# Fitting a nanobody to a carrier domain

How do you hold on to a surface that is both oily and acidic? That is the problem posed by this site on a carrier domain-containing protein from Nocardioidaceae. Its helices and loops present hydrophobic side chains, which gain from leaving water, beside carboxylates, which are costly to bury without a partner.

Here is the target: MTIDTTEATLDRVGEAITDVIGPDHSAGTLTADTLLFGSLPELDSLALVELITVLEDRFGFEMDEDDINAEVFESVGSLAEYVGAQLG

And here is our starting nanobody: QVKLQESGGGLVQPGGSLRLSCASSVPISSFLGIGWYRQAPGKQRELVAGIILGVIIEYADSVKGRFTISRDDAKNTVFLQMNSLTTEDTAVYYCNAFLYRRRVKSEYWGQGTQVTVSS

Structure prediction before any mutation:
């Protein structure tokens, strides 16, 4: 169950991703189904670290190291769901 | 602190193979990313292969189909199998890893291992 509104959190997470990898990324419009590591080749290990930092700063949480995994970072949607849960 | 130690480099003829090892003082699963970079004389370091979040594997276009990255969790070791080597693969190969915890980004590099491809 999403704690925050899914659309608002999704948009903010998408903005964070775009800020990290640049507006000319290869995925076009980001949606909940956009795979982070399948559709965004610009998102490498360094970019992932930057994304985590940006999310923690903008949303005001500290990401548990056990949650830094491929399941949470599967898609824009899965990441937004995780971020929404942290805001509760 | 985290320590990375490469081994397995050497001199090999074109078309040959080498297997590099990167031994880590901590489990491979601890890293957000771990992999291999290389630097040829007069060139910038470039990514060769990496493992992101323990399961996502990436390769530079120039090595796809010839190099394979793998790991042995019991030995805290990452491997790079290099096949069909050419003189353009000559470089110092470095193990690199990222650890991210409590907003602290930590990057670690090994000392490097020389790979020379020459007839």
């Amino acid at each position: 169950m999403t704690i925050d509104t899914t659309e608002a959190t999704l948009d903010r997470v998408g903005e964070a991703i775009t800020d990290v990898i640049g507006p000319d990324h290869s995925a076009g419009t980001l949606t909940a189904d956009t795979l982070l590591f399948g559709s965004l080749p610009e998102l490498d290990s360094l970019a992932l670290v930057e994304l985590i930092t940006v999310l923690e700063d903008r949303f005001g949480f500290e990401m548990d190291e056990d949650d830094i995994n491929a399941e949470v970072f599967e898609s824009v949607g899965s990441l937004a769901e995780y971020v929404g849960a942290q805001l509760g | 602190q985290v320590k990375l130690q490469e081994s397995g480099g050497g001199l090999v003829q074109p078309g040959g193979s080498l297997r590099l090892s990167c031994a880590s003082s901590v489990p491979i699963s601890s890293f957000l990313g771990i992999g291999w970079y290389r630097q040829a004389p007069g060139k910038q370091r470039e990514l060769v292969a990496g493992i992101i979040l323990g399961v996502i594997i990436e390769y530079a276009d120039s090595v796809k189909g010839r190099f394979t990255i793998s790991r042995d969790d019991a030995k805290n070791t990452v491997f790079l199998q290099m096949n069909s080597l050419t003189t353009e693969d000559t470089a110092v190969y470095y193990c690199n890893a990222f650890l991210y915890r409590r907003r602290v980004k930590s990057e670690y590099w090994g000392q490097g291992t020389q790979v020379t491809v020459s007839s």

The structures and outcomes we discuss are all model predictions, untested by experiment. Each design alters the parent sequence, meaning the best one so far. Residues are numbered sequentially along each chain, without an antibody numbering scheme.

## L53Y

We begin in CDR2, where binder L53 nestles against target F37, L48, I68, N69, A70 and F73. We swap it for tyrosine, and predicted affinity worsens greatly. The nanobody can no longer be placed reliably on the target. Probably this hollow cannot take a larger, rigid ring with a polar tip.

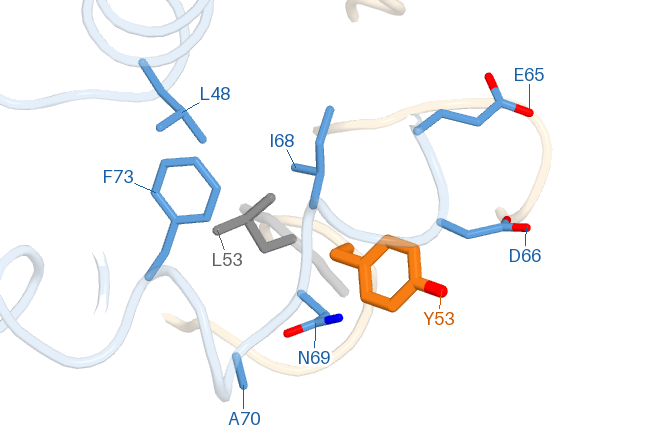
L53Y is shown with the old side chain in gray, the new one in orange and target residues, including L48, I68 and F73, in blue. Dashes in these pictures mark polar contacts in a single prediction; the discussion ignores those that don't recur across predictions.

## Y100F

In CDR3, binder Y100 lies against target V49, I52, E56 and I68 and hydrogen-bonds to T53 and E56. Under Y100F, computed affinity hardly moves, so we keep tyrosine. The ring still meets target V49 and I52, but the hydrogen bonds go with the hydroxyl, which suggests they add little net benefit.

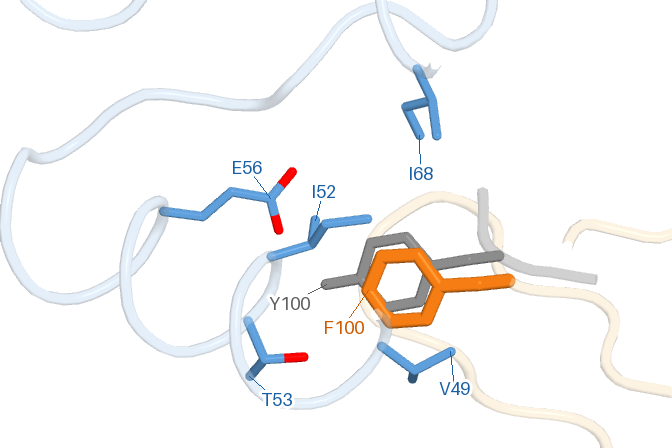
Y100F is shown beside target V49, I52, T53, E56 and I68.

## I52N

The binder's own I52, in CDR2, rests on target F37, D44 and S45. Swapping it for asparagine seems, in the model, to hurt binding. No dependable arrangement of the complex emerges, so we can only infer that a polar amide covers the target's F37 ring poorly.

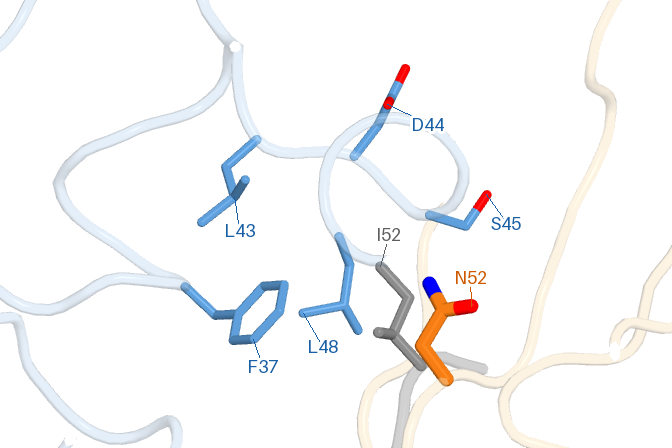
Binder I52N appears with target F37, D44 and S45.

## I56F

Binder I56, also in CDR2, touches only target F37. Incorporating I56F is predicted to boost affinity. The phenylalanine keeps that contact and reaches target A70, although binder L53 leaves target F37 and binder L32 leaves target S45. The broader ring likely covers more nonpolar surface, and we carry it forward.

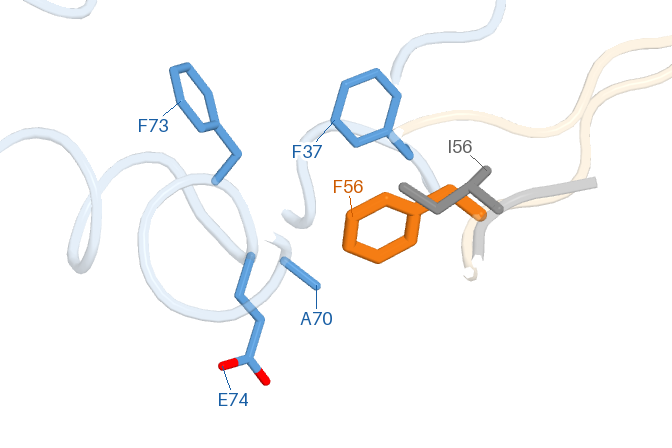
I56F is drawn with target F37, A70, F73 and E74.

## V55T

Next door, binder V55 just grazes target A70. The V55T form is expected to grip the target about as tightly, and the parent sequence stands. Threonine grazes the same residue. It has nearly valine's shape, and its hydroxyl can presumably stay in water.

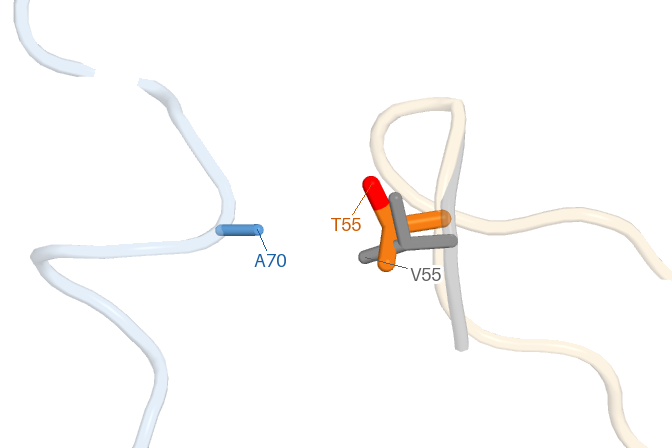
V55T is shown near target A70.

## E58Q and R103K

Now we pair E58Q in CDR2 with R103K in CDR3. In the parent sequence, binder E58 sits against target D44, and binder R103 against target E62. Predicted affinity improves, and both swaps stay.

Binder Q58 hydrogen-bonds to the backbone of target L43, while the lysine keeps the contact with target E62. Removing a negative charge beside an aspartate is a plausible reason, but the swaps come together, so we cannot credit either alone.

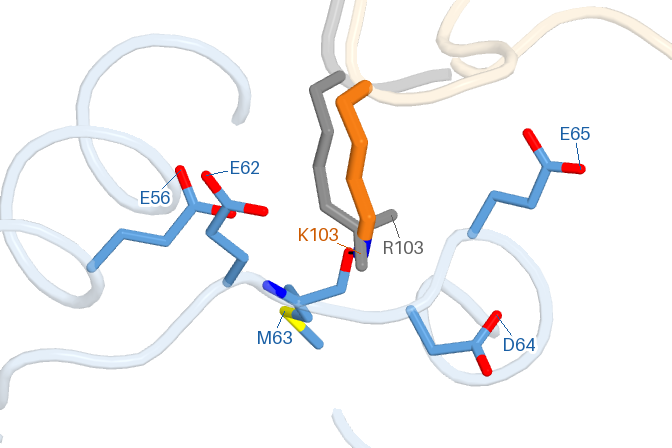
R103K appears with target E56, E62 and E65.

## F98L

Binder F98, in CDR3, covers S45, L46 and V49 on a target helix. Under F98L, modelled affinity moves upward, and leucine joins the parent sequence.

It keeps target S45 and L46 but gives up V49, and its neighbours adjust. Binder Y100 picks up target V49 as binder L32 releases it, and target E56 trades its hydrogen bond with binder Y100 for a salt bridge with binder K103. Perhaps the smaller side chain lets the loop settle more comfortably.

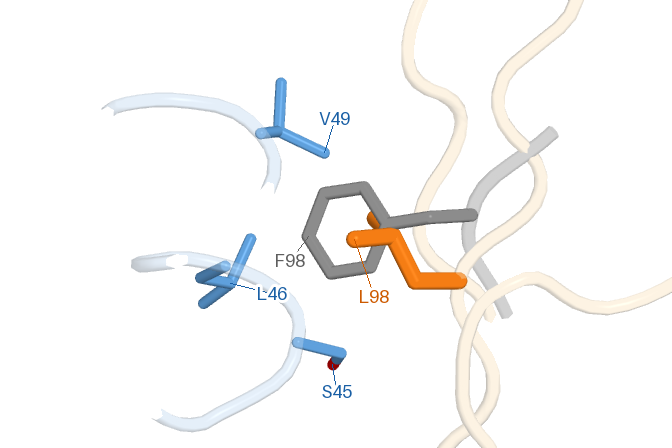
F98L is shown against target S45, L46 and V49.

## L32Y and I57P

Binder L32, in CDR1, touches target L48, while binder I57, in CDR2, has no lasting partner. Swapping them for tyrosine and proline, respectively, seems to hurt predicted binding badly.

The tyrosine spreads over target L48, V49, I52 and I68, and binder L53 and Y100 both lose target I68. The ring may crowd its neighbours, or proline may distort CDR2; this design cannot tell us which.

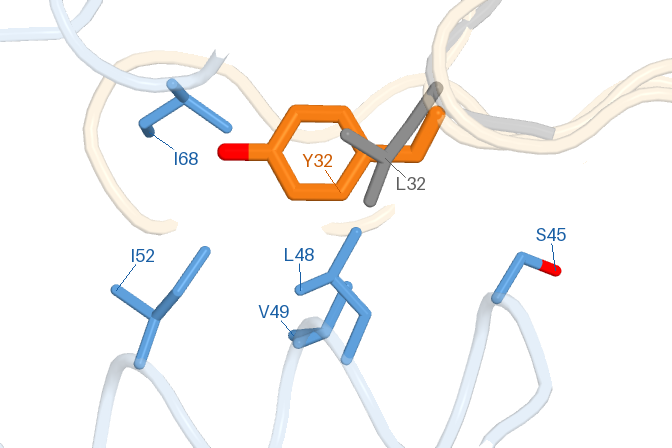
L32Y is drawn among target L48, V49, I52 and I68.

## V55T in the current parent sequence

We return to binder V55, still only brushing target A70. Incorporating V55T is predicted to leave affinity about where it is, so valine stays. Threonine now sits more fully against that alanine, while binder K105 slips off target V49. Apparently these shifts amount to little.

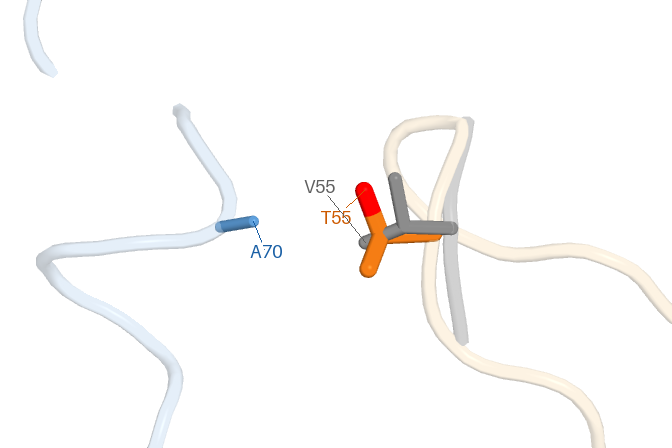
V55T appears beside target A70.

## F56D and R102I

Binder F56 lies over target F37 and A70, and binder R102, in CDR3, hydrogen-bonds through its backbone to target E65. The form carrying F56D and R102I is computed to grip far less tightly.

The aspartate keeps only target F37, the isoleucine merely skims target E62, and binder K103 loses its salt bridge. New contacts from binder L32 and L53 do not compensate. Putting a carboxylate on a nonpolar patch of an acidic protein is probably costly, though losing the arginine may matter too.

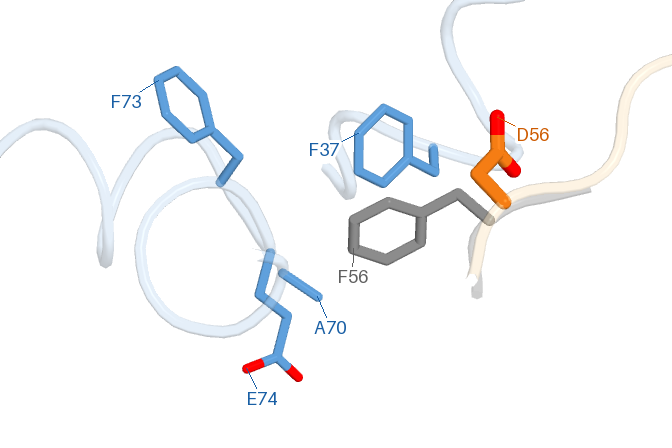
F56D is shown with target F37, A70, F73 and E74.

## F56L

What if binder F56, on target F37 and A70, becomes leucine, with nothing else changed? Predicted affinity worsens. Leucine reaches the same residues, and binder L32 and L53 even gain contacts. Since phenylalanine fares better here than both leucine and isoleucine, a flat aromatic face probably offers something beyond hydrophobicity.

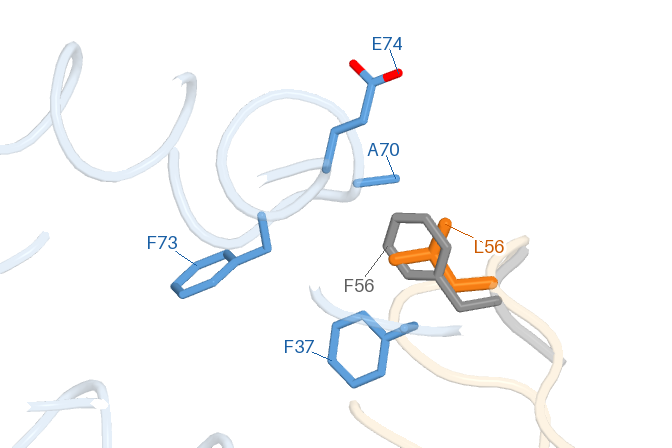
F56L is drawn near target F37 and A70.

## I57T

Binder I57 makes no persistent contact with the target. Under I57T, computed affinity stays roughly level, and we retain isoleucine. Threonine only brushes target F37, and binder K105 loses target V49. This side chain seems peripheral, although tolerating threonine tells us little about what proline does to the backbone.

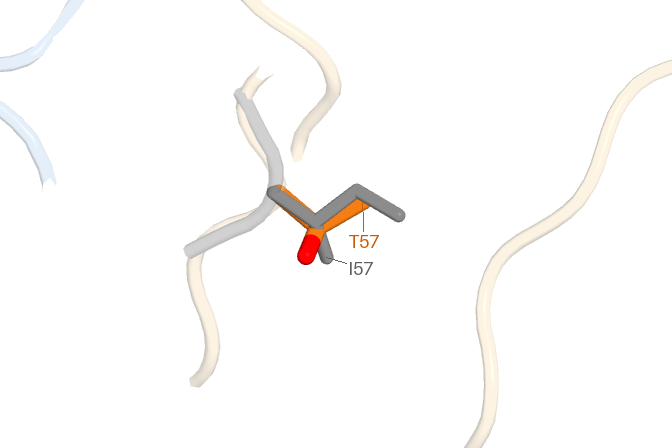
I57T is shown with no target residue near enough to draw.

## R101I and K103R

In CDR3, binder R101 forms a salt bridge with target E65, and binder K103 another with target E56. Combining R101I with K103R seems not to matter for predicted binding, and neither is kept.

Arginine preserves the bridge to target E56, while isoleucine scarcely reaches target E65. The lost bridge may be worth little, as is common for exposed ion pairs, or the swaps may offset each other.

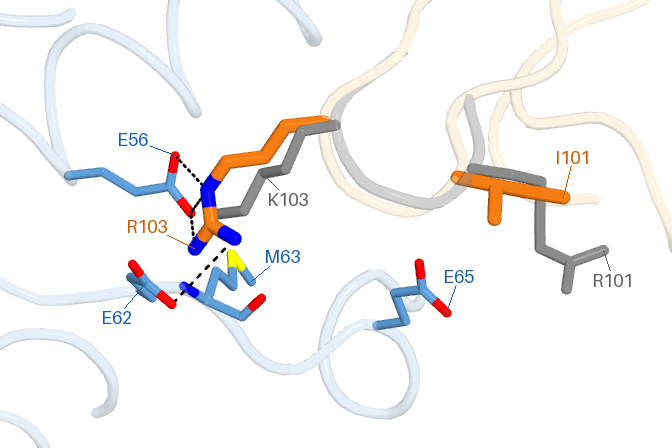
R101I and K103R appear with target E56, E62, M63 and E65.

## K105H

Further along CDR3, binder K105 leans on target V49. Incorporating K105H is not expected to alter affinity appreciably, so lysine remains. Histidine touches target L46 and V49, binder L98 regains target V49, and binder Y37 hydrogen-bonds to target D44. These added contacts do not explain the level result.

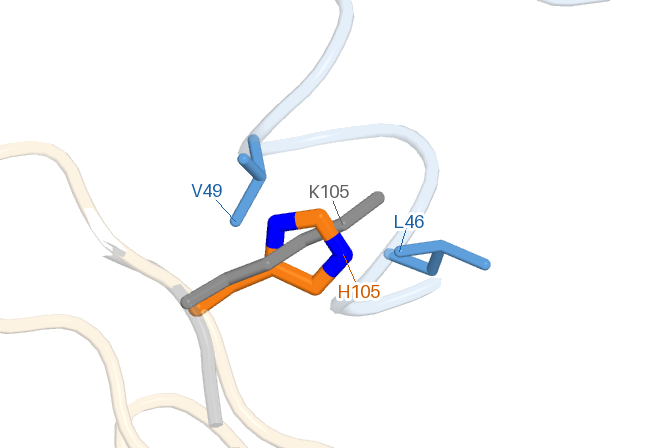
K105H is shown beside target L46 and V49.

## Y100K

Binder Y100 now covers target V49, I52 and I68. The Y100K form is predicted to grip less tightly.

Lysine lies along target E65 and I68 and hydrogen-bonds to the latter's backbone, abandoning target V49 and I52. Binder R102, K103 and K105 lose their partners too, although binder L32 and L53 gain some. Recall that phenylalanine is tolerated here in the starting design: the ring likely covers the hydrophobic patch and steadies the loop.

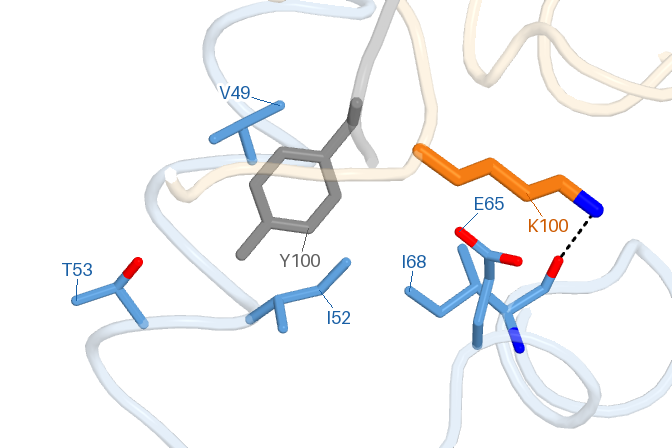
Y100K is drawn with target V49, I52, E65 and I68.

## F31M

Binder F31, in CDR1, has no stable contact with the target. We swap it for methionine, and modelled affinity worsens. Methionine has no such contact either, so the interface offers no explanation. The ring might help support the loop's shape.

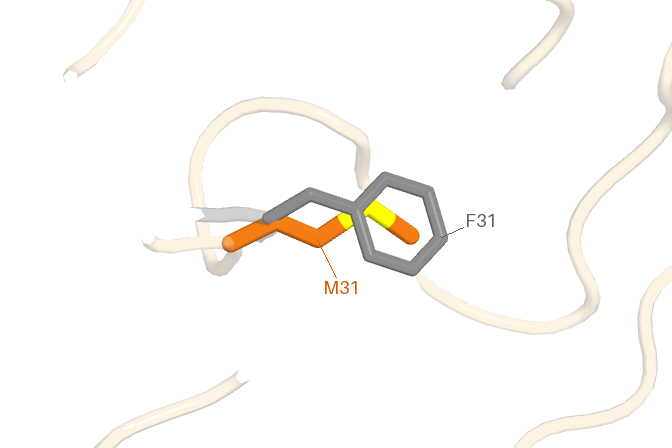
F31M appears with no target residue close enough to show.

## R101K

Here we change only binder R101, the salt-bridge partner of target E65. Under R101K, predicted affinity barely moves, and we keep arginine. Lysine makes just a glancing contact with that glutamate, and binder K105 leaves target V49. This strengthens our suspicion that the bridge is dispensable.

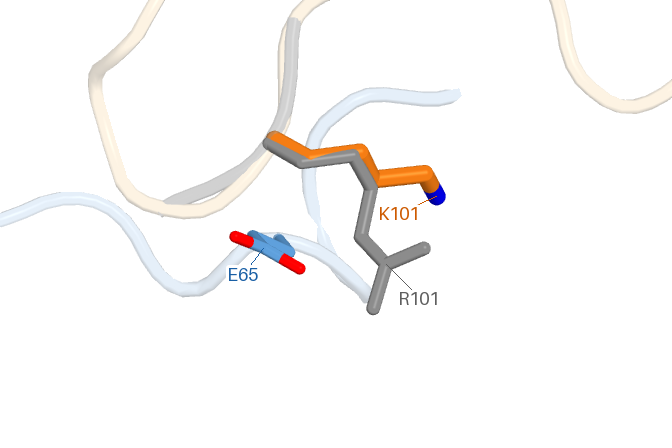
R101K is shown near target E65.

## V55T and K105H

Binder V55 grazes target A70, and binder K105 rests on target V49. Making V55T and K105H together seems not to matter for computed binding, so the parent sequence stands. Threonine settles against target A70, histidine meets target L46 and V49, and binder L98 reaches that valine too. Both positions appear permissive, separately or combined.

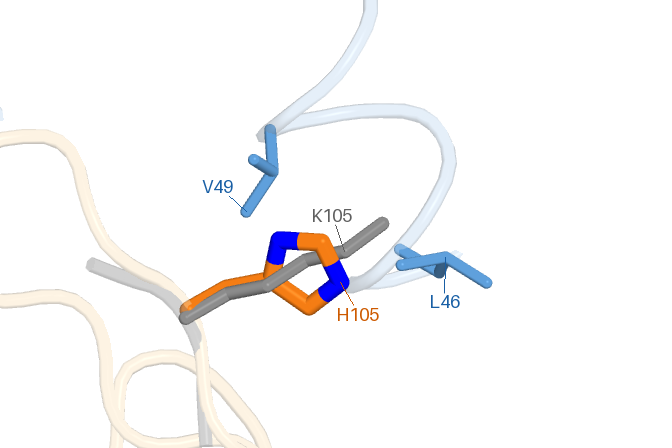
K105H is drawn with target L46 and V49.

## L53P

Binder L53 sits among target L48, I68, N69 and F73. Incorporating L53P is predicted to reduce affinity sharply.

Proline holds no lasting contact, and CDR2 rearranges. Binder G54 makes a backbone hydrogen bond with target A70 and binder V55 meets target F37, but binder I52 loses target D44 and binder F56 loses target A70. Proline probably leaves the hollow empty and constrains the loop, whereas tyrosine may overfill it.

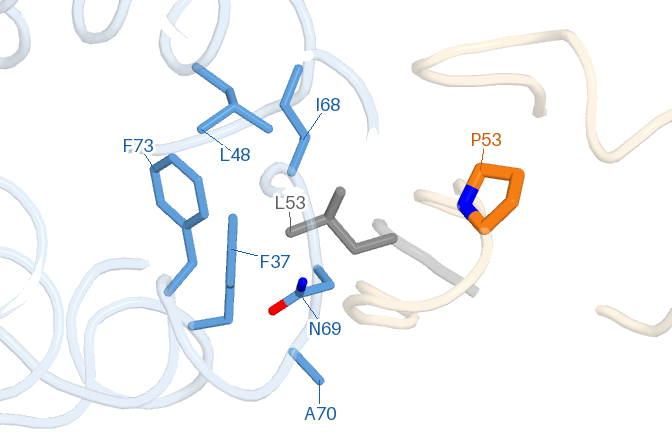
L53P appears with target L48, I68, N69, A70 and F73.

## I56F, E58Q, F98L and R103K together

Our best design carries these four swaps. It is predicted to bind far better than the starting nanobody, and its interface is modelled with confidence.

Here is its sequence: QVKLQESGGGLVQPGGSLRLSCASSVPISSFLGIGWYRQAPGKQRELVAGIILGVFIQYADSVKGRFTISRDDAKNTVFLQMNSLTTEDTAVYYCNALLYRRKVKSEYWGQGTQVTVSS

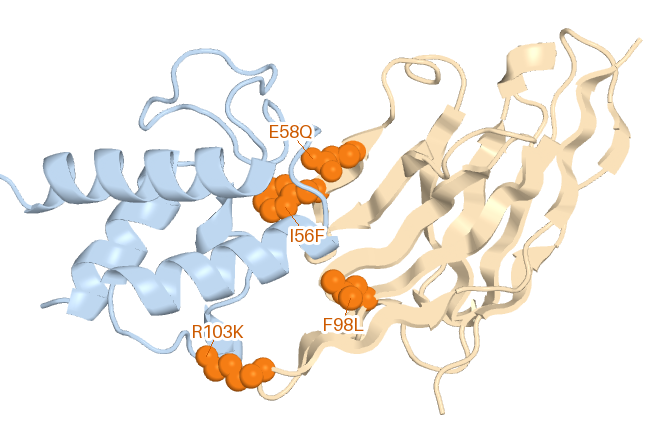
The whole final complex shows the target in pale blue and the binder in pale orange, with side chains that differ from the start as orange spheres.

So what does this target want? The predictions favor a closely fitted hydrophobic centre. On the binder, that means leucine at 53 against target L48, I68 and F73, nonpolar isoleucine at 52 and an aromatic ring at 56 around target F37, and another ring at 100 over target V49 and I52. At binder position 98, against target S45 and L46, they prefer leucine to phenylalanine.

Around the rim, they favor binder Q58 and K103 as a pair, placing a neutral amide near target D44 and a positive charge near target E56. Binder positions 55, 57, 101 and 105 accept modest swaps without predicted gain.

The predictions argue against tyrosine or proline at binder position 53, asparagine at 52, and giving up the rings at 31, 56 or 100. They also disfavor L32Y with I57P, and F56D with R102I, though the blame within each pair remains open. Above all, they favor side chains whose size and shape fit the oily patch, since extra contacts alone do not reliably raise predicted affinity.